Student: The target is an SgcJ/EcaC family oxidoreductase from Pseudomonadota.

Target sequence: MSTPHEDEQAIQTLIAQWARAVSAGDLDGILACYAEDVEAYDAIGRLRFQGLEAYGAHWRECMAYCNNGMVFDVHEPRVRVDGDLAVSYFPVRCGGENDKGKEQVGWMRMSSAYQRLNGQWKIVHEHSSVPFDPMTLKIMEDAAP

Starting binder: FIDDEDYAKVDPANTELQRLIADPKSKATPQSVFEVKRNLIAYGITGFQKFLDEAIAILERVR

Backbone model:
Amino acid sequence: MSTPHEDEQAIQTLIAQWARAVSAGDLDGILACYAEDVEAYDAIGRLRFQGLEAYGAHWRECMAYCNNGMVFDVHEPRVRVDGDLAVSYFPVRCGGENDKGKEQVGWMRMSSAYQRLNGQWKIVHEHSSVPFDPMTLKIMEDAAP
Amino acid sequence: FIDDEDYAKVDPANTELQRLIADPKSKATPQSVFEVKRNLIAYGITGFQKFLDEAIAILERVR
């Protein structure tokens, strides 16, 4: 039986592992972090993605546009653990190079839920969003947290 | 995330959307308006041309 501190460290390690896989464009490493029945609400695309097949296809499509690597910096993730369930929430600085070699990065925020499955923590739900101006449709520029 | 140069492509599309909303002869519906906005916002996040292209295609269909 792990302690709450040990569980929080495991979640922090999982977040770091996941972020490294995203930055490296390592699709298999990204998907290994999710439960098979993950439900995801991404900032783009469909209303929701249910299951690893659907969400994996979405990740693959998005990564196909980002051939030059990705900036993906998780900022000070907050983690709360209770038994076999955990949540995290954090801003993330993300982006990549466009076709002109110009780096285009911005801030979004993510909330995730985790469950201990067969002794391992897995992401069971993930929600990401960006703030935008509803009148101009432009992404809101915020200073870094 | 796109920059000011790429937002120069979004501004005309948003302007045309507002014109079509106000035009009683247009085929714009609340659903098509939402679809255009969603694609323009997604373009702002990703820079992926498919989102801008879809927004423009919807605007042409409801014109």

Every structure and binding outcome here is a prediction, and nothing has been measured.

What does the binder mutation I41→Y do?

Tutor: Predicted binding is weaker, so the starting design remains the running best. I41, in helix 2, rests against target F132 and L137, whereas the tyrosine variant cannot be placed reliably on the target. A larger ring with a polar hydroxyl may fit poorly against these hydrophobic side chains.

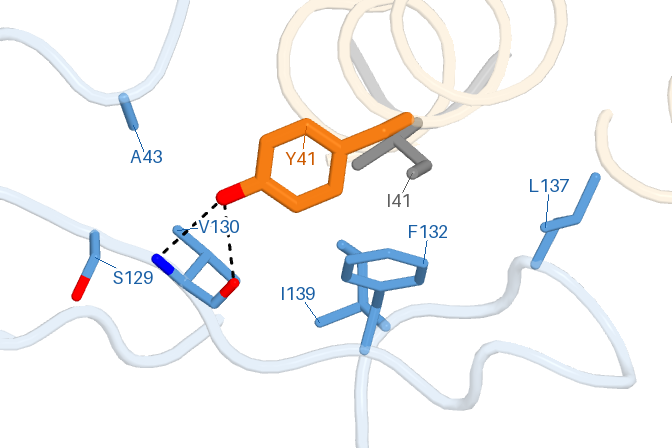
I41→Y near target F132 and L137, with the old side chain gray, the new one orange and target residues blue. These views use one predicted model apiece and draw its polar contacts as dashes; the text follows the consensus of the predictions, so the two can differ.

Student: And F48→H?

Tutor: Predicted binding is about the same, and the running best stays. In the loop after helix 2, phenylalanine and histidine both lie against target Y65. That contact apparently tolerates a smaller, more polar ring.

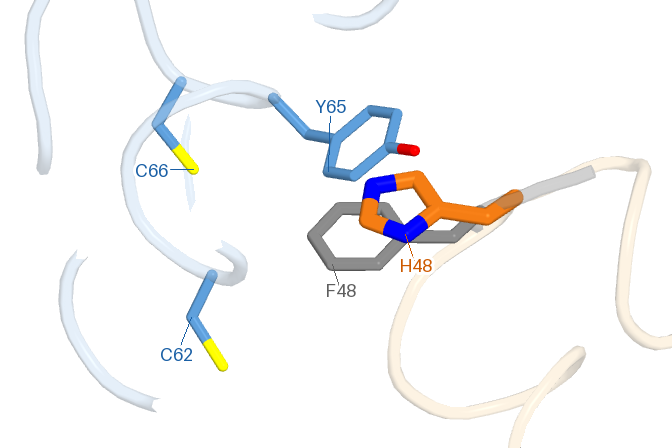
F48→H beside target C62, Y65 and C66.

Student: What about F1→P with I2→L?

Tutor: The pair gives a predicted gain and becomes the running best. At the binder's N-terminus, F1 touches target C94, V105, G106, V130 and I139, while proline keeps only V105 and G106. Position 2 just grazes target Q104 either way, and binder I45 loses target I139. These contacts don't explain the gain, and neither mutation can be credited alone.

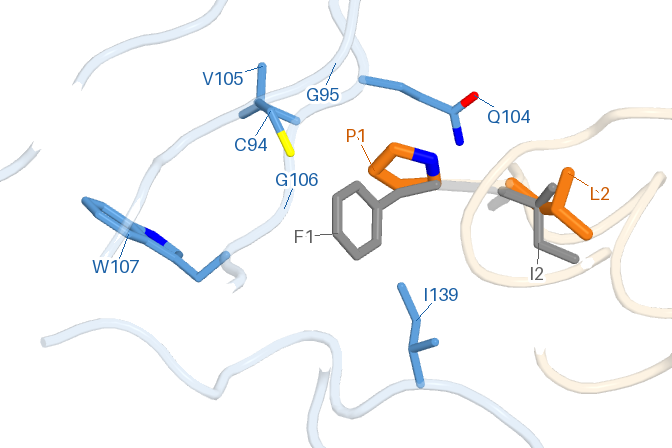
F1→P and I2→L near target Q104, V105 and G106.

Student: How does a variant with Y7→L, D11→S and I41→W fare?

Tutor: It brings a large predicted loss, with no dependable binding position, and is dropped. In helix 1, Y7 lies against target K138 and hydrogen-bonds to the backbone of target I139, while D11 forms a salt bridge with that same lysine. Serine lacks the charge, leucine lacks the ring and hydroxyl, and tryptophan again enlarges position 41. Any of these could contribute.

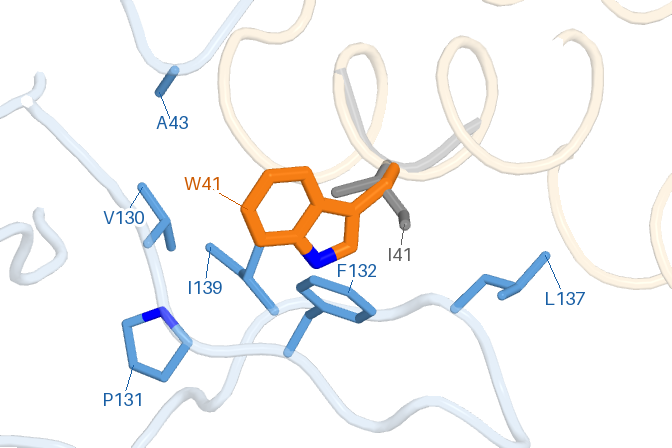
I41→W near target F132 and L137, overlaid on the earlier pose.

Student: What happens with R38→K, I41→R and I45→R?

Tutor: Predicted binding is far weaker, so these are discarded, and the binder's placement is uncertain. All sit in helix 2. R38 only brushes target G45, but I41 meets target F132 and L137, and I45 meets target I44 and V130. Putting long, charged arginines against that nonpolar surface is the likeliest cost.

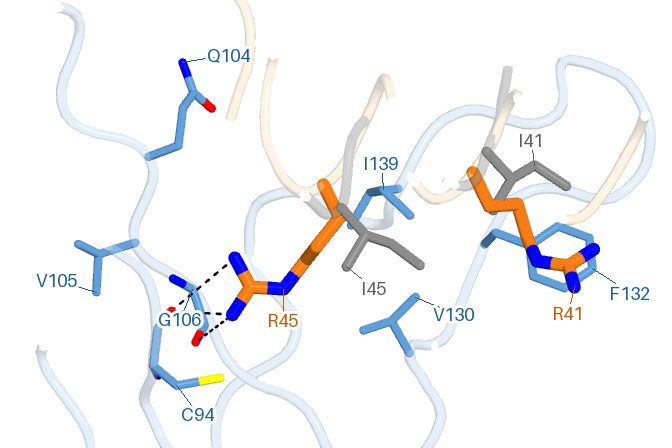
I41→R and I45→R near target V130, F132 and I139.

Student: And Y7→F, L40→Q and Q49→K together?

Tutor: This is a large predicted loss, and none is kept. No trustworthy complex emerges, so I can only reason from the old contacts. Phenylalanine retains Y7's ring but lacks its hydroxyl, a possible partner for the target I139 backbone. Glutamine puts a polar group where L40 leans on target L137. Q49, in helix 3, has no consistent contact to lose.

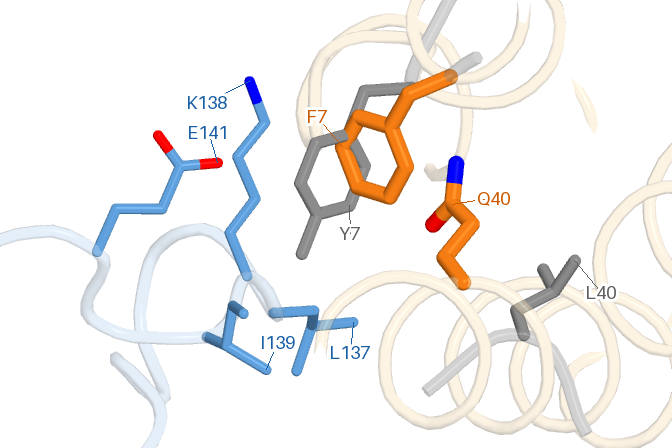
Y7→F and L40→Q near target L137, K138 and I139.

Student: What comes of E5→W with K50→V?

Tutor: Predicted binding falls sharply, leaving the running best in place and the variant without a convincing pose. E5 in helix 1 forms a salt bridge with target K100. K50 in helix 3 forms another with target E61 and also lies along target Y65. Both replacements are uncharged, so losing these pairings is a plausible cause.

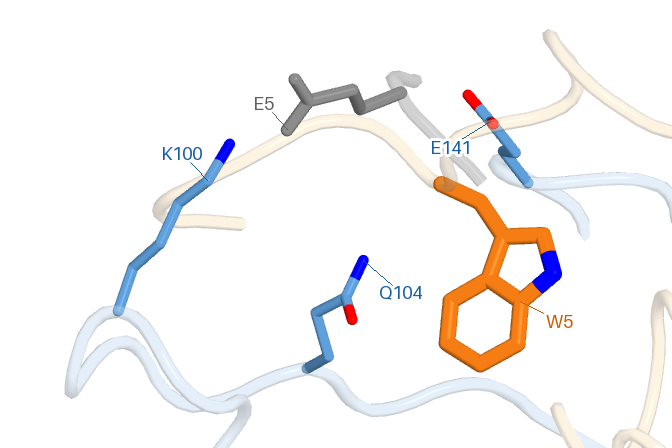
E5→W near target K100, overlaid on the earlier pose.

Student: What do F34→A, F48→M and Q49→S do?

Tutor: Predicted binding is stronger, and this variant becomes the running best. The binder shifts on the target. M48 keeps target Y65 and also reaches N98 and D99. Where Q49 had no steady partner, S49 hydrogen-bonds to target D99 through both backbone and side chain. Position 34, in helix 2, has no lasting contact before or after.

Elsewhere, the G47 backbone bonds to target N98, L2 settles against target Q104, and V10 meets target K138. P1 loses target V105, E5 its salt bridge, and Y7 its bond to target I139. A flexible methionine and a small hydrogen-bonding serine may suit the target's polar loop around D99, though no mutation is isolated here.

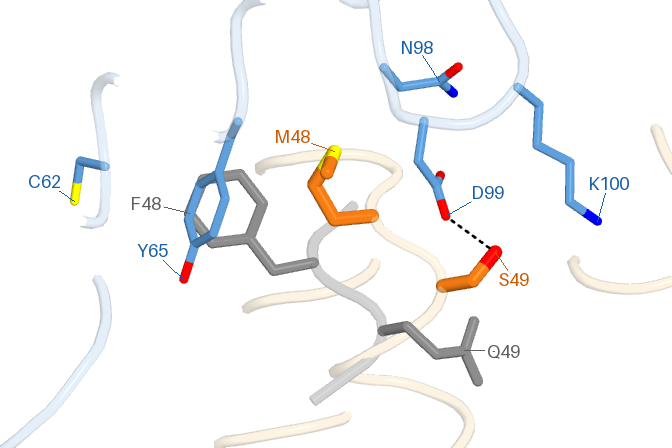
F48→M and Q49→S beside target Y65, N98 and D99.

Student: How about V10→D?

Tutor: It causes a large predicted loss and is set aside. V10, in helix 1, rests against target K138. Aspartate might seem a natural partner for lysine, yet the variant finds no reliable placement. Lysine also has a long hydrocarbon stem, which valine may cover better. A new charge beside binder D11 could be unfavorable too.

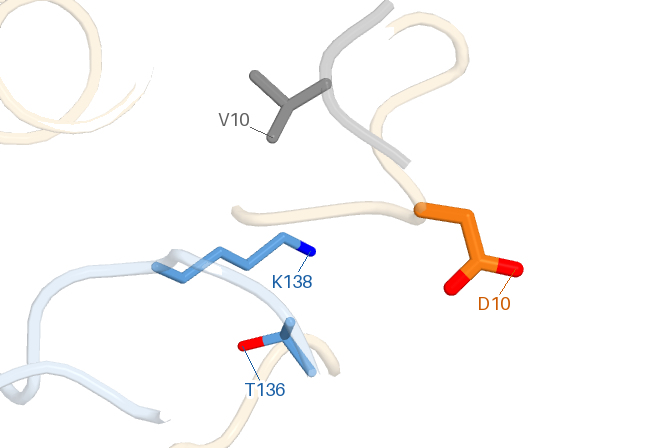
V10→D near target T136 and K138, overlaid on the earlier pose.

Student: And S49→D with F51→V?

Tutor: Predicted binding is much weaker, the pose is uncertain, and the pair is dropped. Aspartate puts a negative charge where serine bonds to target D99, which probably means repulsion. Valine also removes the helix 3 ring that lies against target Y65. Their effects cannot be separated.

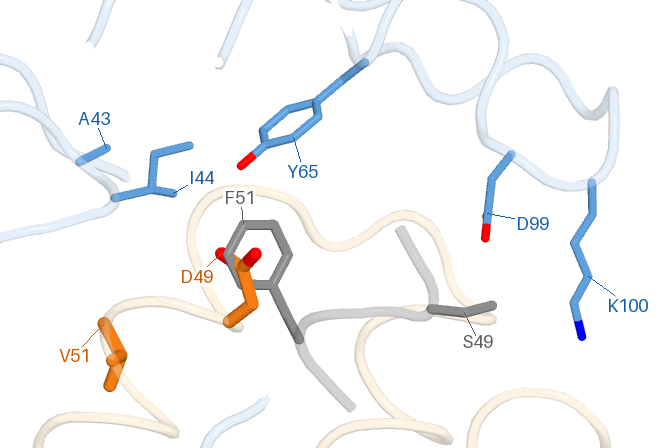
S49→D and F51→V near target Y65 and D99, overlaid on the earlier pose.

Student: What follows from K37→Y and I41→V?

Tutor: A large predicted loss follows, so neither carries forward. In helix 2, tyrosine touches target L137 just as K37 does. The shorter V41 keeps target F132 but loses L137, and V10 comes away from target K138. D3 and E5 gain salt bridges with target K102, and P1 meets target E141. Thinner hydrophobic contact may matter, but the contacts explain a loss this size poorly.

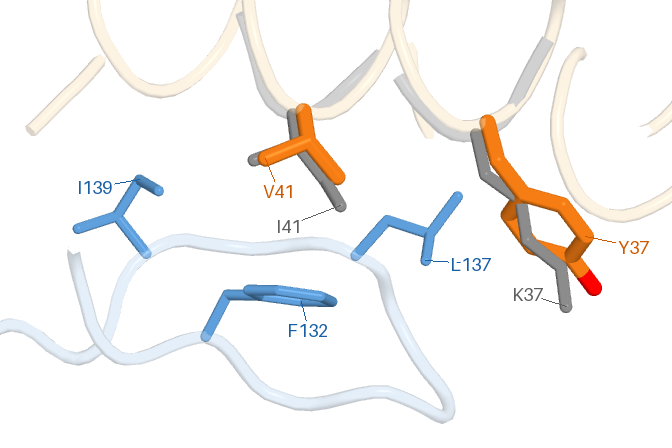
I41→V and K37→Y near target F132, L137 and I139.

Student: What if K37→Y comes with S49→A and K50→F?

Tutor: Predicted binding is far weaker, and the running best holds. Y37 still touches target L137. A49 keeps the backbone bond to target D99 but has no hydroxyl for the side-chain bond. F50 gives up lysine's salt bridge with target E61 and its hydrogen bond to target Y65, and only skims that ring. V10 and D11 also lose target K138, although D3 and D6 pair with target K102. The lost polar contacts are plausible causes, but K37→Y appears in both of these variants and may share the blame.

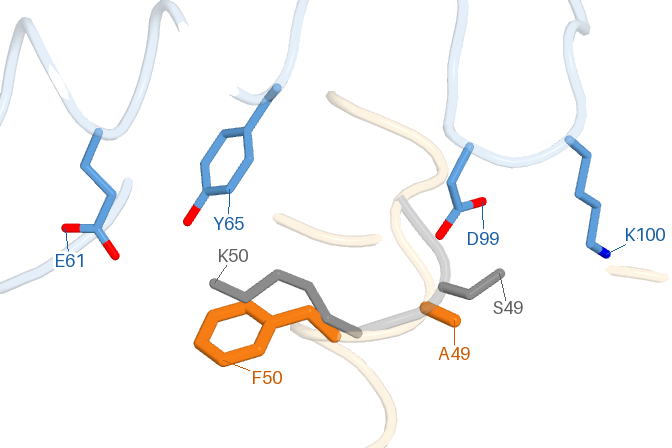
K50→F and S49→A near target E61, Y65 and D99.

Student: What does D6→E do?

Tutor: It yields a predicted gain and joins the running best. In helix 1, D6 forms a salt bridge with target K100, whereas the longer glutamate lies against that lysine without the bridge. Meanwhile D3 pairs with target K102, Y7 regains the target I139 backbone, and P1 touches target E141, though I41 loses target L137. The extra methylene may let the N-terminal region settle better, but similar contacts appear in the two preceding variants, so they are not a full explanation.

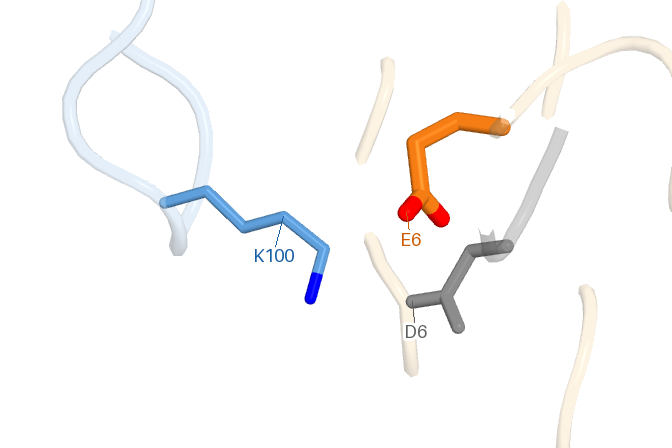
D6→E beside target K100.

Student: And I45→Y?

Tutor: Predicted binding drops steeply, so isoleucine stays. I45 nestles against target I44 and V130, while the tyrosine variant has no well-defined pose. This single mutation suggests that the site favors a compact hydrophobic side chain of a particular shape.

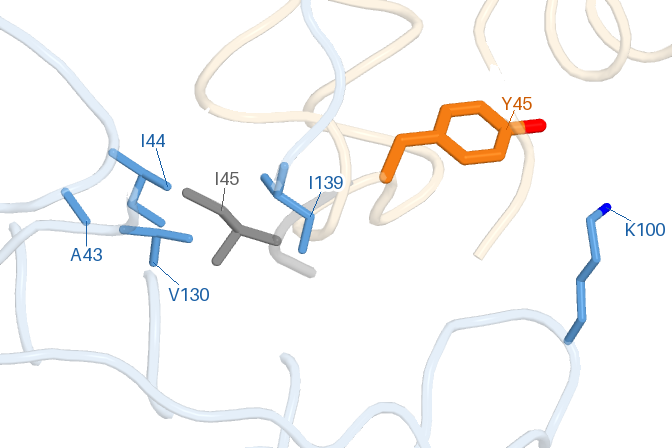
I45→Y near target I44 and V130, overlaid on the earlier pose.

Student: How do I45→L, T46→F and M48→N fare?

Tutor: They produce a large predicted loss and are not kept. L45 touches target M108 in place of I44 and V130, so even an isomer of isoleucine may sit differently. At the end of helix 2, F46 contacts target I44 as threonine does. N48 keeps target D99 but loses Y65 and N98, although binder F51 now meets that tyrosine. The contacts lost at 45 and 48 could both matter.

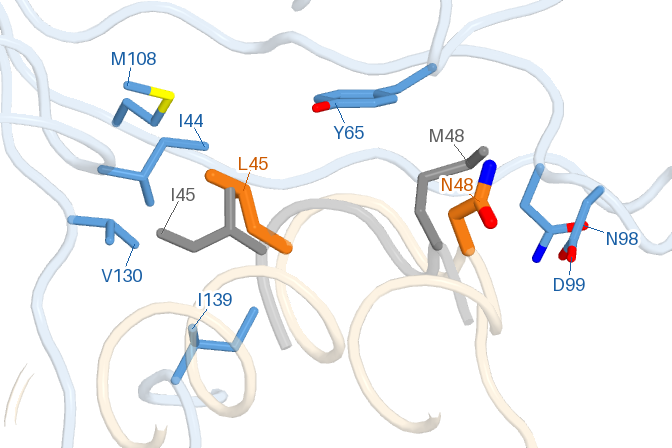
M48→N and I45→L near target I44, Y65, D99 and M108.

Student: What about L40→D?

Tutor: Predicted binding is much weaker, with no credible placement, and leucine remains. L40 now makes only slight contact with target L137, so losing that hardly explains the result. A charge beside this hydrophobic patch may be costly, or aspartate may destabilize helix 2. Either would fit the earlier loss in the variant carrying glutamine here.

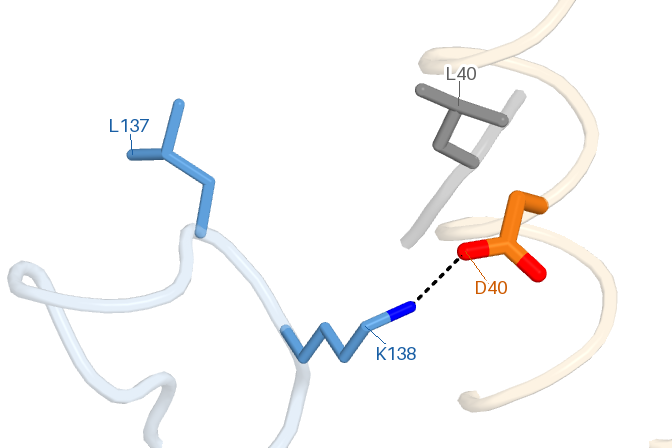
L40→D near target L137 and K138.

Student: And D11→Q, R38→H and A42→F?

Tutor: The result is a large predicted loss, and the running best is unchanged. Neutral Q11 loses the salt bridge with target K138, and H38 no longer brushes target G45. In helix 2, F42 keeps alanine's contact with target I44 and adds G45. V10 loses target K138, and K37 loses target L137, which L40 and I41 now meet. The loosened hold on the target's lysine may outweigh the added contacts.

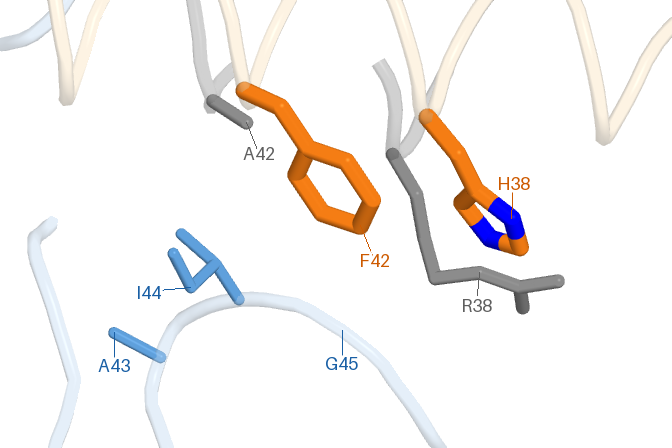
A42→F and R38→H near target A43, I44 and G45.

Student: What happens with D11→P, I41→R and M48→K?

Tutor: Predicted binding is far weaker, the complex is unresolved, and the variant is discarded. Proline removes the charge that pairs with target K138 and can disrupt helix 1. Arginine brings charge to the contact with target F132, and lysine replaces the methionine spanning target Y65, N98 and D99. Each is a possible cause.

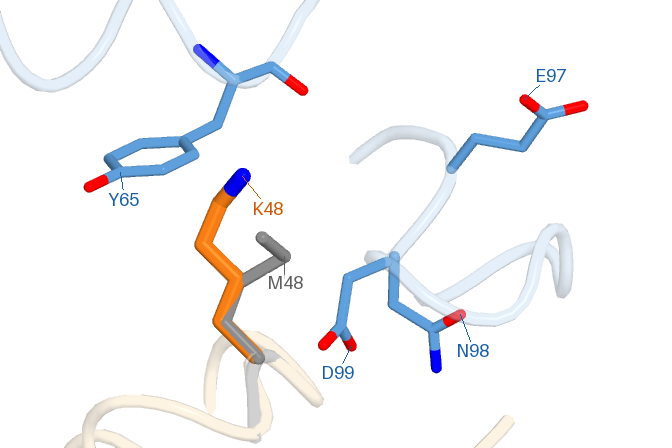
M48→K near target Y65, N98 and D99, overlaid on the earlier pose.

Student: How about P1→W, D11→E and S49→K?

Tutor: These give a large predicted loss and are left out. The binder shifts, and W1 trades proline's contact with target E141 for C94, V105, G106 and I139, plus a backbone bond to target Q104. But E11 no longer holds target K138, which pairs with binder D4 instead, and K49 loses the bonds to target D99. Y7's hydrogen bond moves from target I139 to T136. Broad contact at the terminus apparently cannot make up for the displaced anchors.

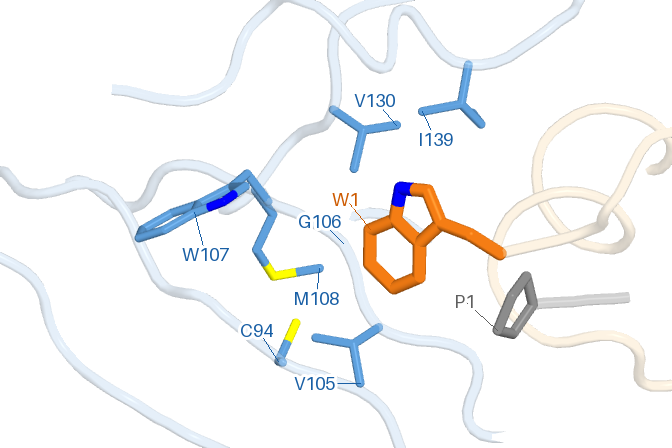
P1→W near target C94, V105, G106 and I139, with the old binder overlaid on the new pose.

Student: Which design is best overall?

Tutor: The one carrying F1→P, I2→L, D6→E, F34→A, F48→M and Q49→S. Its predicted binding is far stronger than the starting design's, and its interface is modelled with confidence.

Final binder: PLDDEEYAKVDPANTELQRLIADPKSKATPQSVAEVKRNLIAYGITGMSKFLDEAIAILERVR

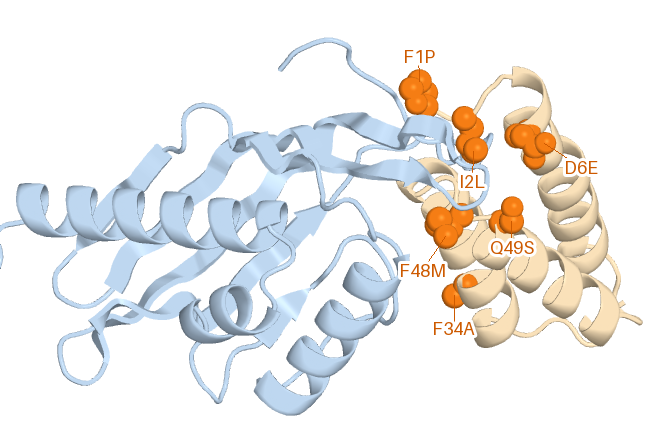
The final complex, with the target pale blue, the binder pale orange and the changed side chains as orange spheres.

Student: So what does this target want from a binder?

Tutor: The predictions favor compact hydrophobic side chains on helix 2: I41 against target F132, I45 against target I44 and V130, and L40 near target L137. On helix 1, they favor glutamate at 6 against target K100, and Y7, V10 and D11 around target K138, offering a ring, a nonpolar surface and a short acid. Binder N14 and K37 also cover target L137. Around the start of helix 3, they favor flexible M48 across target Y65, N98 and D99, a small hydroxyl at 49 for target D99, and lysine at 50 for target E61 and Y65.

They argue against tyrosine at 41 or 45 and aspartate at 10 or 40. Less certainly, because the evidence comes from combined mutations, they disfavor charge at 41, 45 or 49, and replacing D11 or K50. A large aromatic at position 1 appears unnecessary, despite the extra surface it touches.